# A Minibinder Against an IstB-like ATP-Binding Domain

Target, an IstB-like ATP-binding domain-containing protein from Bacillaceae: MTLEDKCLLAPYCSKAGNPTFCNHGCFPFTRMHGVNENGGLLAVANIPAKYKNTTLQTLPFEEDNPKAYQYIQKYAAKIEQRIDDGFGLYLFGVPSKENPKGTGTGKTTAAVAITIEYLRQRAISEAKQERSIDKEPAFFMKMAKFQNVYNSQYRGSAENKELNGDKYDSLKQKMMNVDLLVLDDIGLRGMTEAFINEVYEIIDERDTNERATIFTSNVPRDTIHTMLGEQVASRIEGMTQALPFKGKDHRKKSL

Starting binder, 64 residues: DEEEFEAIEIFMSIERKAKDGSDKELRKLREEVLELMERFSGNDYLFKRANEVYRYIDHLLIIR

Here is the predicted structure of the unmutated complex.
């Protein structure tokens, strides 16, 4: 693959494919993808590898979810404004006979596509000198992973606990402060009160400062209180537009 | 410019090493990048590239 083929900014670039400009010295490319294609805004946003090629144009769920698809396209069309206004989404799966858990309906794929579009527009705005990027614009976090990092503070030697406490503190601050946070699969079982309080602190900080948060869940927004409690659920309700996702599990390997 | 070309090669090597590095290796690479950021403090282009590599290493240390 050429650098042009790998560059998410190529559709917006008049110099794409010209080796004089389209090389590893290109600032917009290294900003987005890293100097060696391992870093940059995409890596720091913590986007899972399986979603690396996800775009708004390749979303798999339009046939089963035309309304959600249309809404997401409109939401993303003014993505910098949406995020600056603190306008978040609650993407949730709807159970059915064919998909009783409501999993794999495209929720996470949609959240990632939105995140990538936001990063792309921020990189374009920076390249045009219209807006700087002084901190990470976006961060994707699986709730289960966040819980694991939280719990790691209480395991092992005193030295390990201190190191893991520092890691947790850094992670929590990043989740509070990024312009766009994606919290993936928030309806976990068995969350402790202590961990739920940590989740509340993050969400309360983001709501208070009008920072956009996108949630994915297998439960409707009006029932999330059974897992996260009334305080967290109330904040999520005020911060988001809920979008139901139905239909087949697009993550399963087909035929 | 020759300095910029050589610096980009150094940054690419560090980013590559960081991808598969242990926490101990990542902390060493982070210190190396801080030295490069000081070295290039008068060159905005190189400083920004070094800062990108620093943020990548810092991210890996948080997540792993």
């Amino acid at each position: 693959m050429t650098l042009e083929d790998k560059c998410l900014l190529a559709p917006y670039c008049s110099k794409a494919g010209n080796p004089t400009f389209c090389n590893h010295g290109c600032f917009p490319f290294t900003r987005m993808h890293g100097v060696n294609e391992n870093g940059g805004l995409l890596a720091v946003a913590n986007i899972p590898a399986k979603y690396k090629n996800t775009t708004l144009q390749t979303l798999p769920f339009e046939e089963d979810n035309p309304k959600a698809y249309q809404y997401i396209q409109k939401y993303a069309a003014k993505i910098e404004q949406r995020i600056d206004d603190g306008f978040g989404l609650y993407l949730f799966g709807v159970p059915s006979k064919e998909n009783p858990k409501g999993t794999g309906t495209g929720k996470t794929t949609a959240a990632v596509a939105i995140t990538i579009e936001y990063l792309r527009q921020r990189a374009i705005s920076e390249a045009k000198q219209e807006r700087s990027i002084d901190k990470e614009p976006a961060f994707f976090m699986k709730m289960a992973k966040f819980q694991n990092v939280y719990n790691s503070q209480y395991r092992g030697s005193a030295e390990n606990k201190e190191l893991n406490g520092d890691k947790y503190d850094s992670l929590k601050q990043k989740m509070m402060n990024v312009d766009l946070l994606v919290l993936d699969d928030i309806g976990l079982r068995g969350m402790t009160e202590a961990f739920i309080n940590e989740v509340y602190e993050i969400i309360d900080e983001r709501d208070t400062n009008e920072r956009a948060t996108i949630f994915t869940s297998n439960v409707p927004r009006d029932t999330i209180h059974t897992m996260l409690g009334e305080q967290v659920a109330s904040r999520i309700e005020g911060m988001t537009q809920a979008l139901p996702f139905k239909g087949k599990d697009h993550r399963k390997k087909s035929l | 410019d020759e300095e910029e070309f050589e610096a980009i090669e150094i940054f690419m090597s560090i980013e590559r090493k960081a991808k598969d590095g242990s926490d101990k290796e990542l902390r060493k690479l982070r210190e190396e990048v801080l030295e490069l950021m000081e070295r290039f403090s008068g060159n905005d282009y190189l400083f920004k590239r070094a800062n990108e590599v620093y943020r990548y290493i810092d991210h890996l240390l948080i997540i792993r």

The site included a target loop around Val35 to Gly39, helical residues such as Phe27 and Thr30, and a patch around Lys167. Binder helix 1 faced the loop, helix 2 reached Lys167, and helix 3 stretched across the site.

All structures and binding effects here came from prediction, not laboratory measurement. Each trial mutated the baseline, the best binder up to that point.

## The Val35 loop and its surroundings

In trial 1, Lys19 to Glu was predicted to be highly detrimental to binding. This helix 1 lysine had rested against target Asn38, and the variant could not be docked reliably. The charge reversal may have placed an acid too near the loop's backbone carbonyls.

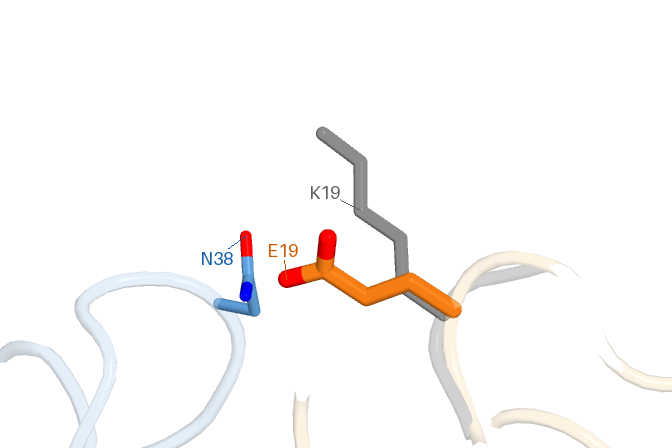
Lys19 to Glu overlaid on the earlier pose near Asn38, with the old side chain gray, the new one orange and target residues blue. These views use one predicted model apiece and draw its polar contacts as dashes; only those that persist from model to model count as bonds in the text.

Trial 2 applied Phe11 to Asp and Tyr45 to Arg, which strongly disfavored modelled binding. Phe11 had packed against target Val35, while Tyr45, in helix 3, had hydrogen-bonded to the Gly25 backbone. No dependable pose emerged, and either new charge could have been responsible.

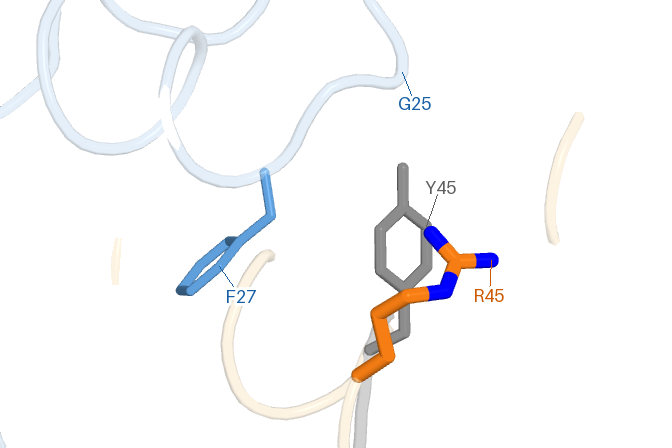
Tyr45 to Arg overlaid on the earlier pose, near target Gly25 and Phe27.

With Met12 to Leu and Ile63 to Leu, the trial 3 binder was expected to grip far more loosely than the baseline. Met12 had touched target His24, Val35 and Asn36. Ile63, ending helix 3, had touched Asn46 and Met141 and bonded to Lys145 through its backbone. Both mutations preserved hydrophobicity but altered shape, and the pose became uncertain.

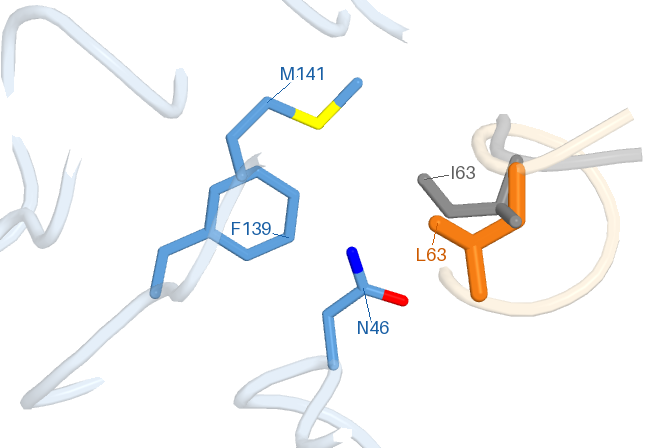
Ile63 to Leu overlaid on the earlier pose, near target Asn46, Phe139 and Met141.

In trial 4, Met12 to Thr with Arg55 to Ala was computed to be very detrimental, leaving no trustworthy pose. Threonine has less reach than methionine, and alanine could not retain Arg55's salt bridge from helix 3 to target Glu136. Their effects could not be separated.

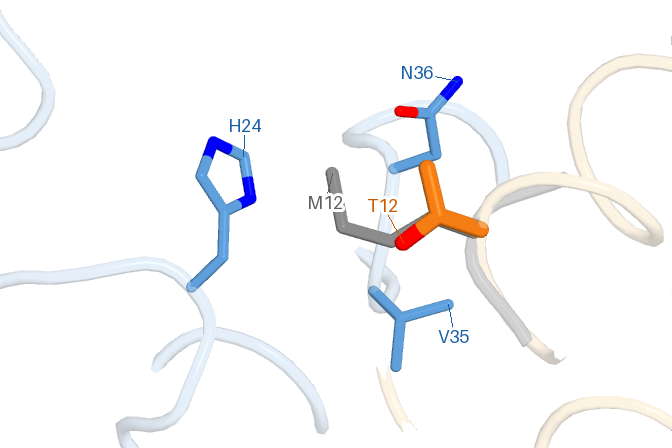
Met12 to Thr overlaid on the earlier pose, near target His24, Val35 and Asn36.

Trial 5, Glu15 to Ser, favored predicted binding and became the baseline. Glutamate had hydrogen-bonded along the target backbone from Val35 to Gly39; serine bonded only to Asn38 and the Val35 backbone. Binder Phe11 and Met12 lost some packing, but Glu52 settled against target Thr30 and Arg31, and Arg49 reached the Gly25 backbone. The smaller residue perhaps let helix 3 seat better.

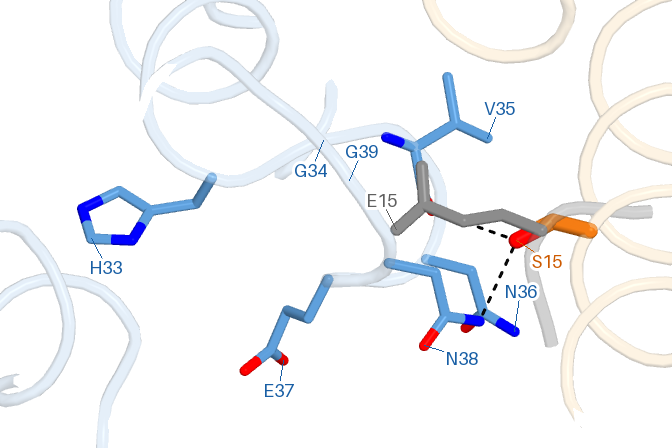
Glu15 to Ser beside target residues His33 to Gly39.

With Arg16 to Glu and Arg64 to Gln, the trial 6 binder was predicted to grip more tightly, and both were carried forward. Arg16 had only grazed target Asn36 and Asn38, whereas glutamate, a good partner for amides, hydrogen-bonded to both. Terminal Gln64 regained a backbone bond to Lys167 that Arg64 had made in the starting design, while Ile63 left Asn46. Either mutation might have supplied the gain.

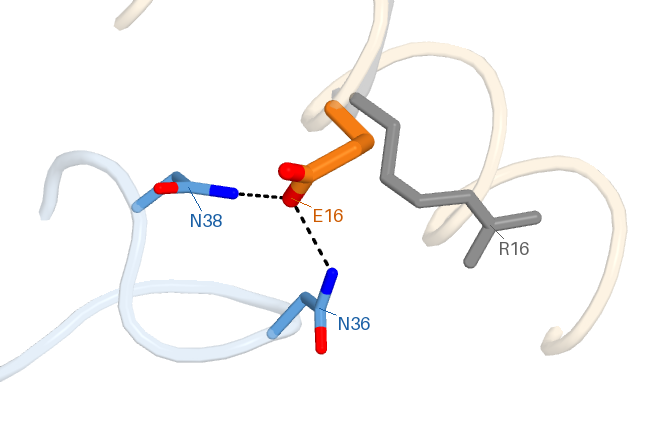
Arg16 to Glu beside target Asn36 and Asn38.

## The face of helix 3

In trial 7, Arg55 to Pro with His59 to Phe was predicted to be severely detrimental, and docking became unreliable. Arg55 had paired with target Glu136, despite nearby Arg31. His59 had packed against Ala43, Val44 and Asn46, hydrogen-bonding to the Ala43 and Val44 backbone. Proline tends to break helices, and a phenyl ring cannot make those bonds.

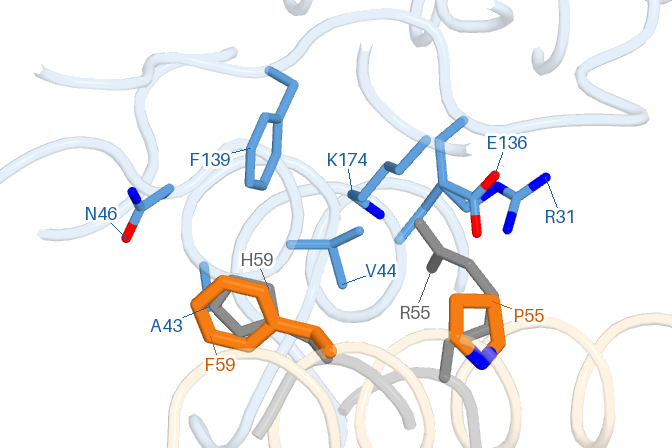
Arg55 to Pro and His59 to Phe overlaid on the earlier pose, near target Arg31, Ala43, Val44, Asn46 and Glu136.

Trial 8 applied Lys48 to Val and Val53 to Phe, strongly disfavoring computed binding and leaving the pose unresolved. Lys48 had lain against target Phe27, and Val53 against Val35. The first replacement may have been too short, or the second too bulky.

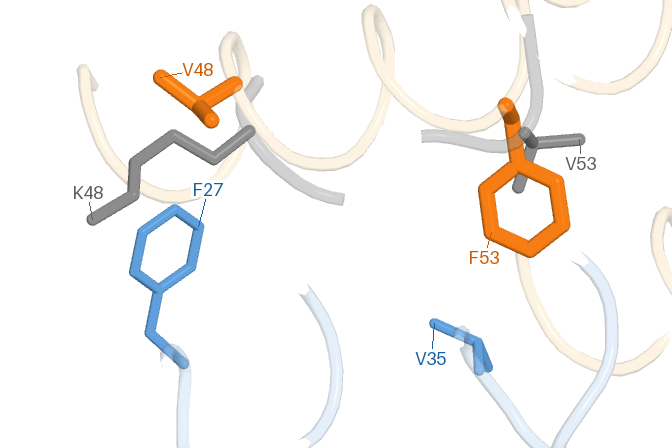
Lys48 to Val and Val53 to Phe overlaid on the earlier pose, near target Phe27 and Val35.

After Tyr56 to Ala in trial 9, the expected grip was far looser. The ring had covered target Asn38 and Gly39; alanine reached only Asn38. Binder Ser15 and Glu16 lost their original bonds to Asn38, and Ile63 its bond to Lys145, although new backbone bonds formed along helix 1. The ring probably braced the wider interface.

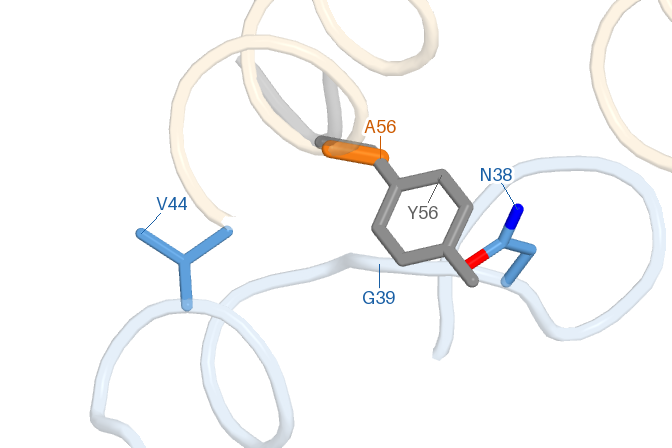
Tyr56 to Ala beside target Asn38, Gly39 and Val44.

In trial 10, Glu16 to Arg with Ile63 to Leu was modelled as highly detrimental. Arginine gave up the hydrogen bonds to target Asn36 and Asn38. Leucine packed against Asn46 and Phe139 but lost the backbone bond to Lys145. Leu63 had now appeared in two much poorer variants, though never alone.

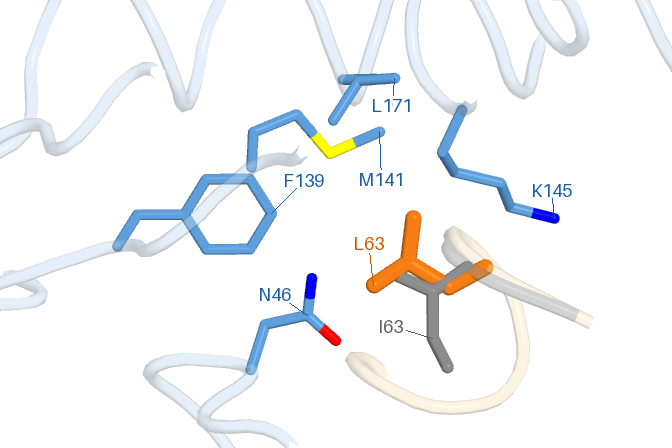
Ile63 to Leu among target Asn46, Phe139, Met141, Lys145 and Leu171.

Trial 11 applied Arg49 to Lys and Ile62 to Val, which disfavored predicted binding. Lysine traded arginine's Phe27 packing and Gly25 backbone bond for bonds to target Thr30 and the His24 backbone. The shorter valine kept Leu171 but lost Ser170. Reduced packing at either position could explain the decline.

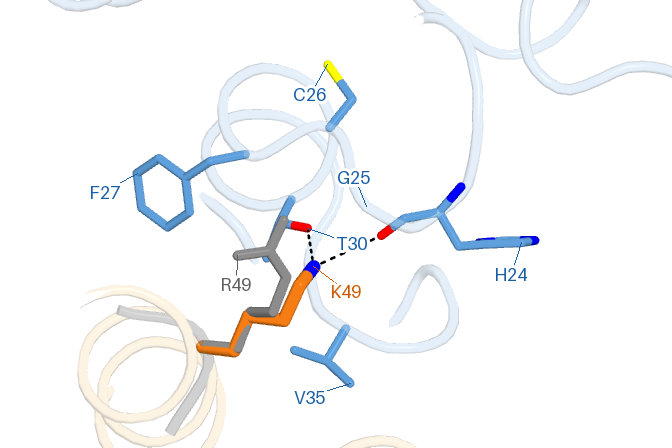
Arg49 to Lys near target His24 to Phe27, Thr30 and Val35.

## Helix 1 and the flanks of the interface

With Phe11 to Leu and Met12 to Phe, the trial 12 binder was expected to grip about as tightly as the baseline, which was retained. Position 11 still only brushed target Val35, and position 12 still packed against Asn36. Binder Glu52 lost its Thr30 contact without evident cost.

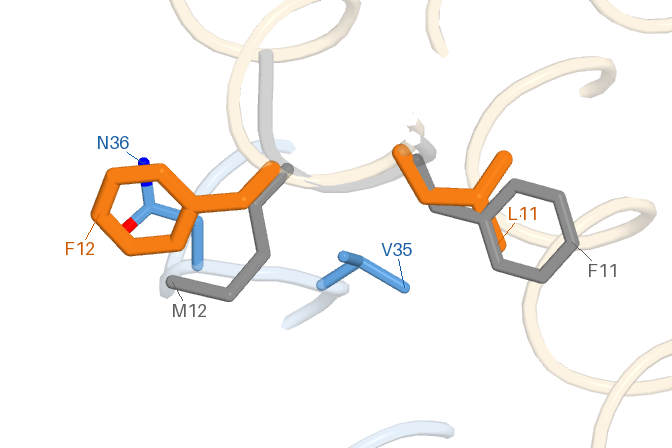
Phe11 to Leu and Met12 to Phe beside target Val35 and Asn36.

In trial 13, Leu61 to Tyr was predicted to be very detrimental. Leucine had scarcely met target Lys167; tyrosine packed against it and Leu163, and formed a backbone bond to Lys167. However, binder Gln64 lost its own bond to Lys167, and His59 its bond to Val44. The larger ring may have displaced the end of helix 3.

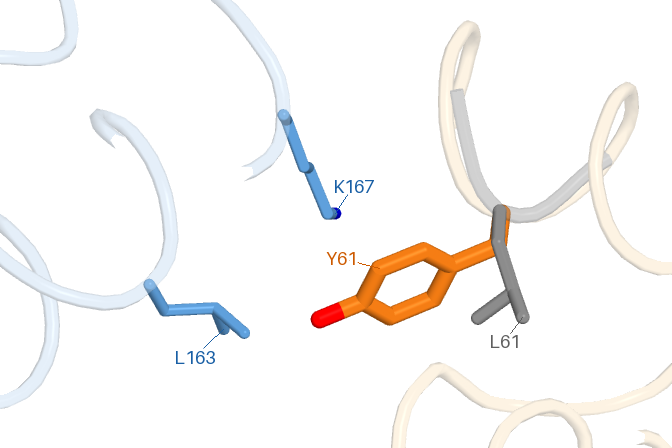
Leu61 to Tyr beside target Leu163 and Lys167.

Trial 14, Glu16 to Lys, disfavored modelled binding. Like arginine, lysine made little contact with target Asn36 and Asn38. This lone mutation supported the inference that glutamate's hydrogen bonds mattered.

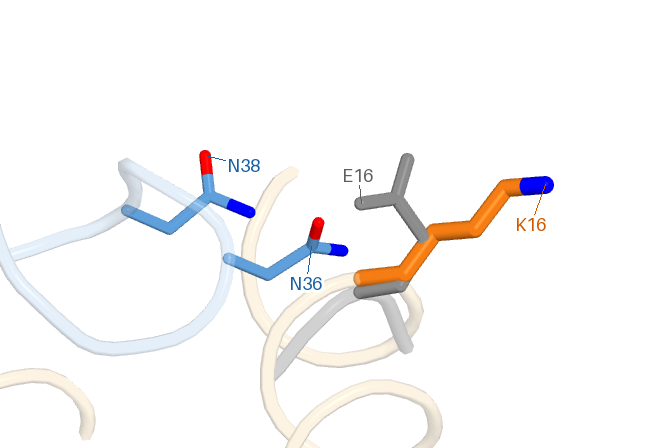
Glu16 to Lys beside target Asn36 and Asn38.

With Lys48 to Arg and His59 to Arg, the trial 15 binder had a far looser predicted grip and no reliable pose. The first mutation kept the charge beside target Phe27. The second put a long cation where a compact ring had fitted against Ala43 and Val44, a plausible but unproven cause.

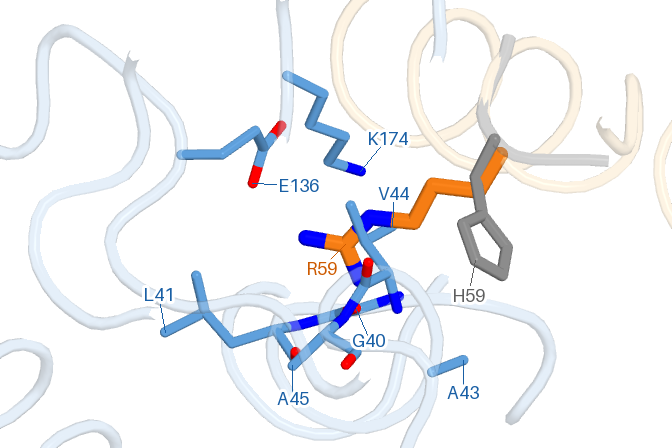
His59 to Arg overlaid on the earlier pose, near target Ala43, Val44, Glu136 and Lys174.

In trial 16, Met12 to Phe alone was computed to be neutral and was not kept. Phenylalanine preserved the packing against target Asn36 and added Val35, without apparent benefit.

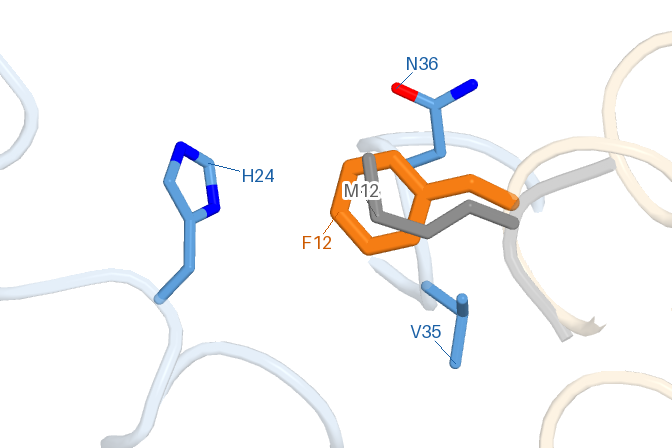
Met12 to Phe near target His24, Val35 and Asn36.

Trial 17, Phe11 to Met, was binding-neutral in the prediction and left the baseline unchanged. Both residues merely skimmed target Val35, consistent with a peripheral position.

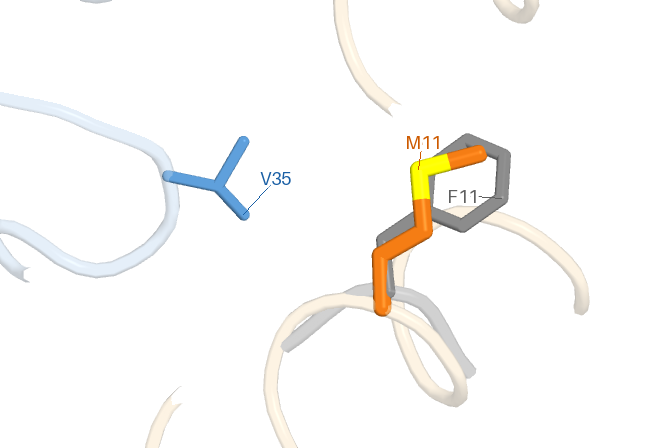
Phe11 to Met beside target Val35.

With Met12 to His and Ser15 to Gln, the trial 18 binder was expected to grip far more loosely, and its placement was uncertain. Histidine brought polarity to the packing contact with target Asn36. Glutamine restored glutamate-like bulk where serine had bonded to Asn38, possibly crowding the loop, but neither mutation was tested alone.

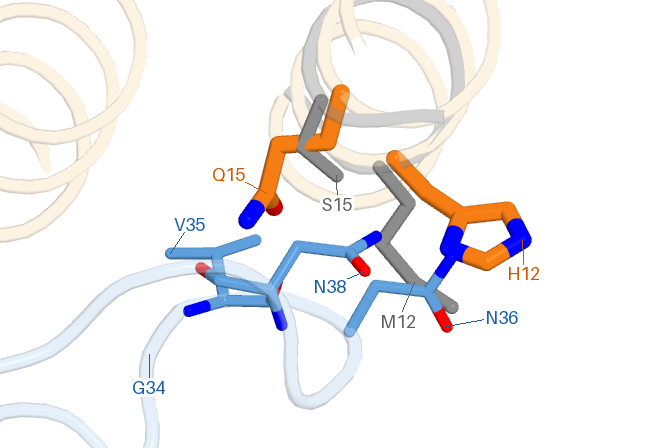
Met12 to His and Ser15 to Gln overlaid on the earlier pose, near target Gly34, Val35, Asn36 and Asn38.

## The interface as a whole

The best design carried Glu15 to Ser, Arg16 to Glu and Arg64 to Gln. It had a confidently modelled interface and far better predicted binding than the starting binder.

Final binder: DEEEFEAIEIFMSISEKAKDGSDKELRKLREEVLELMERFSGNDYLFKRANEVYRYIDHLLIIQ

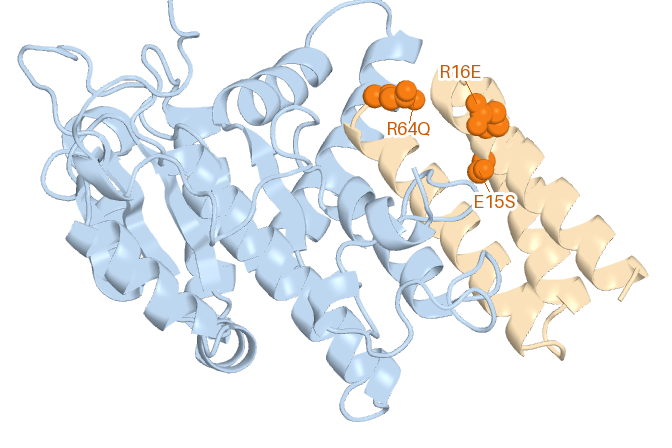
The final complex, with the target pale blue, the binder pale orange and the changed side chains as orange spheres.

Against the target's Asn36 and Asn38, the predictions favored small, polar Ser15, acidic Glu16 rather than a cation, and Lys19 rather than glutamate. Binder position 11 tolerated leucine or methionine, and position 12 phenylalanine.

On helix 3, they favored the ring of Tyr56 over target Asn38 and Gly39, and disfavored enlarging Leu61 to tyrosine. Paired mutations gave weaker support for keeping Lys48 and Arg49 against Phe27, compact Val53 against Val35, Arg55 opposite Glu136, hydrogen-bonding His59 against Ala43 and Val44, and isoleucines at 62 and 63. The unmutated Glu52 and Asp23 formed salt bridges with target Arg31 and Lys167. Overall, the predictions favored a close polar fit to the loop, without added bulk that disturbed the contacts of helix 3.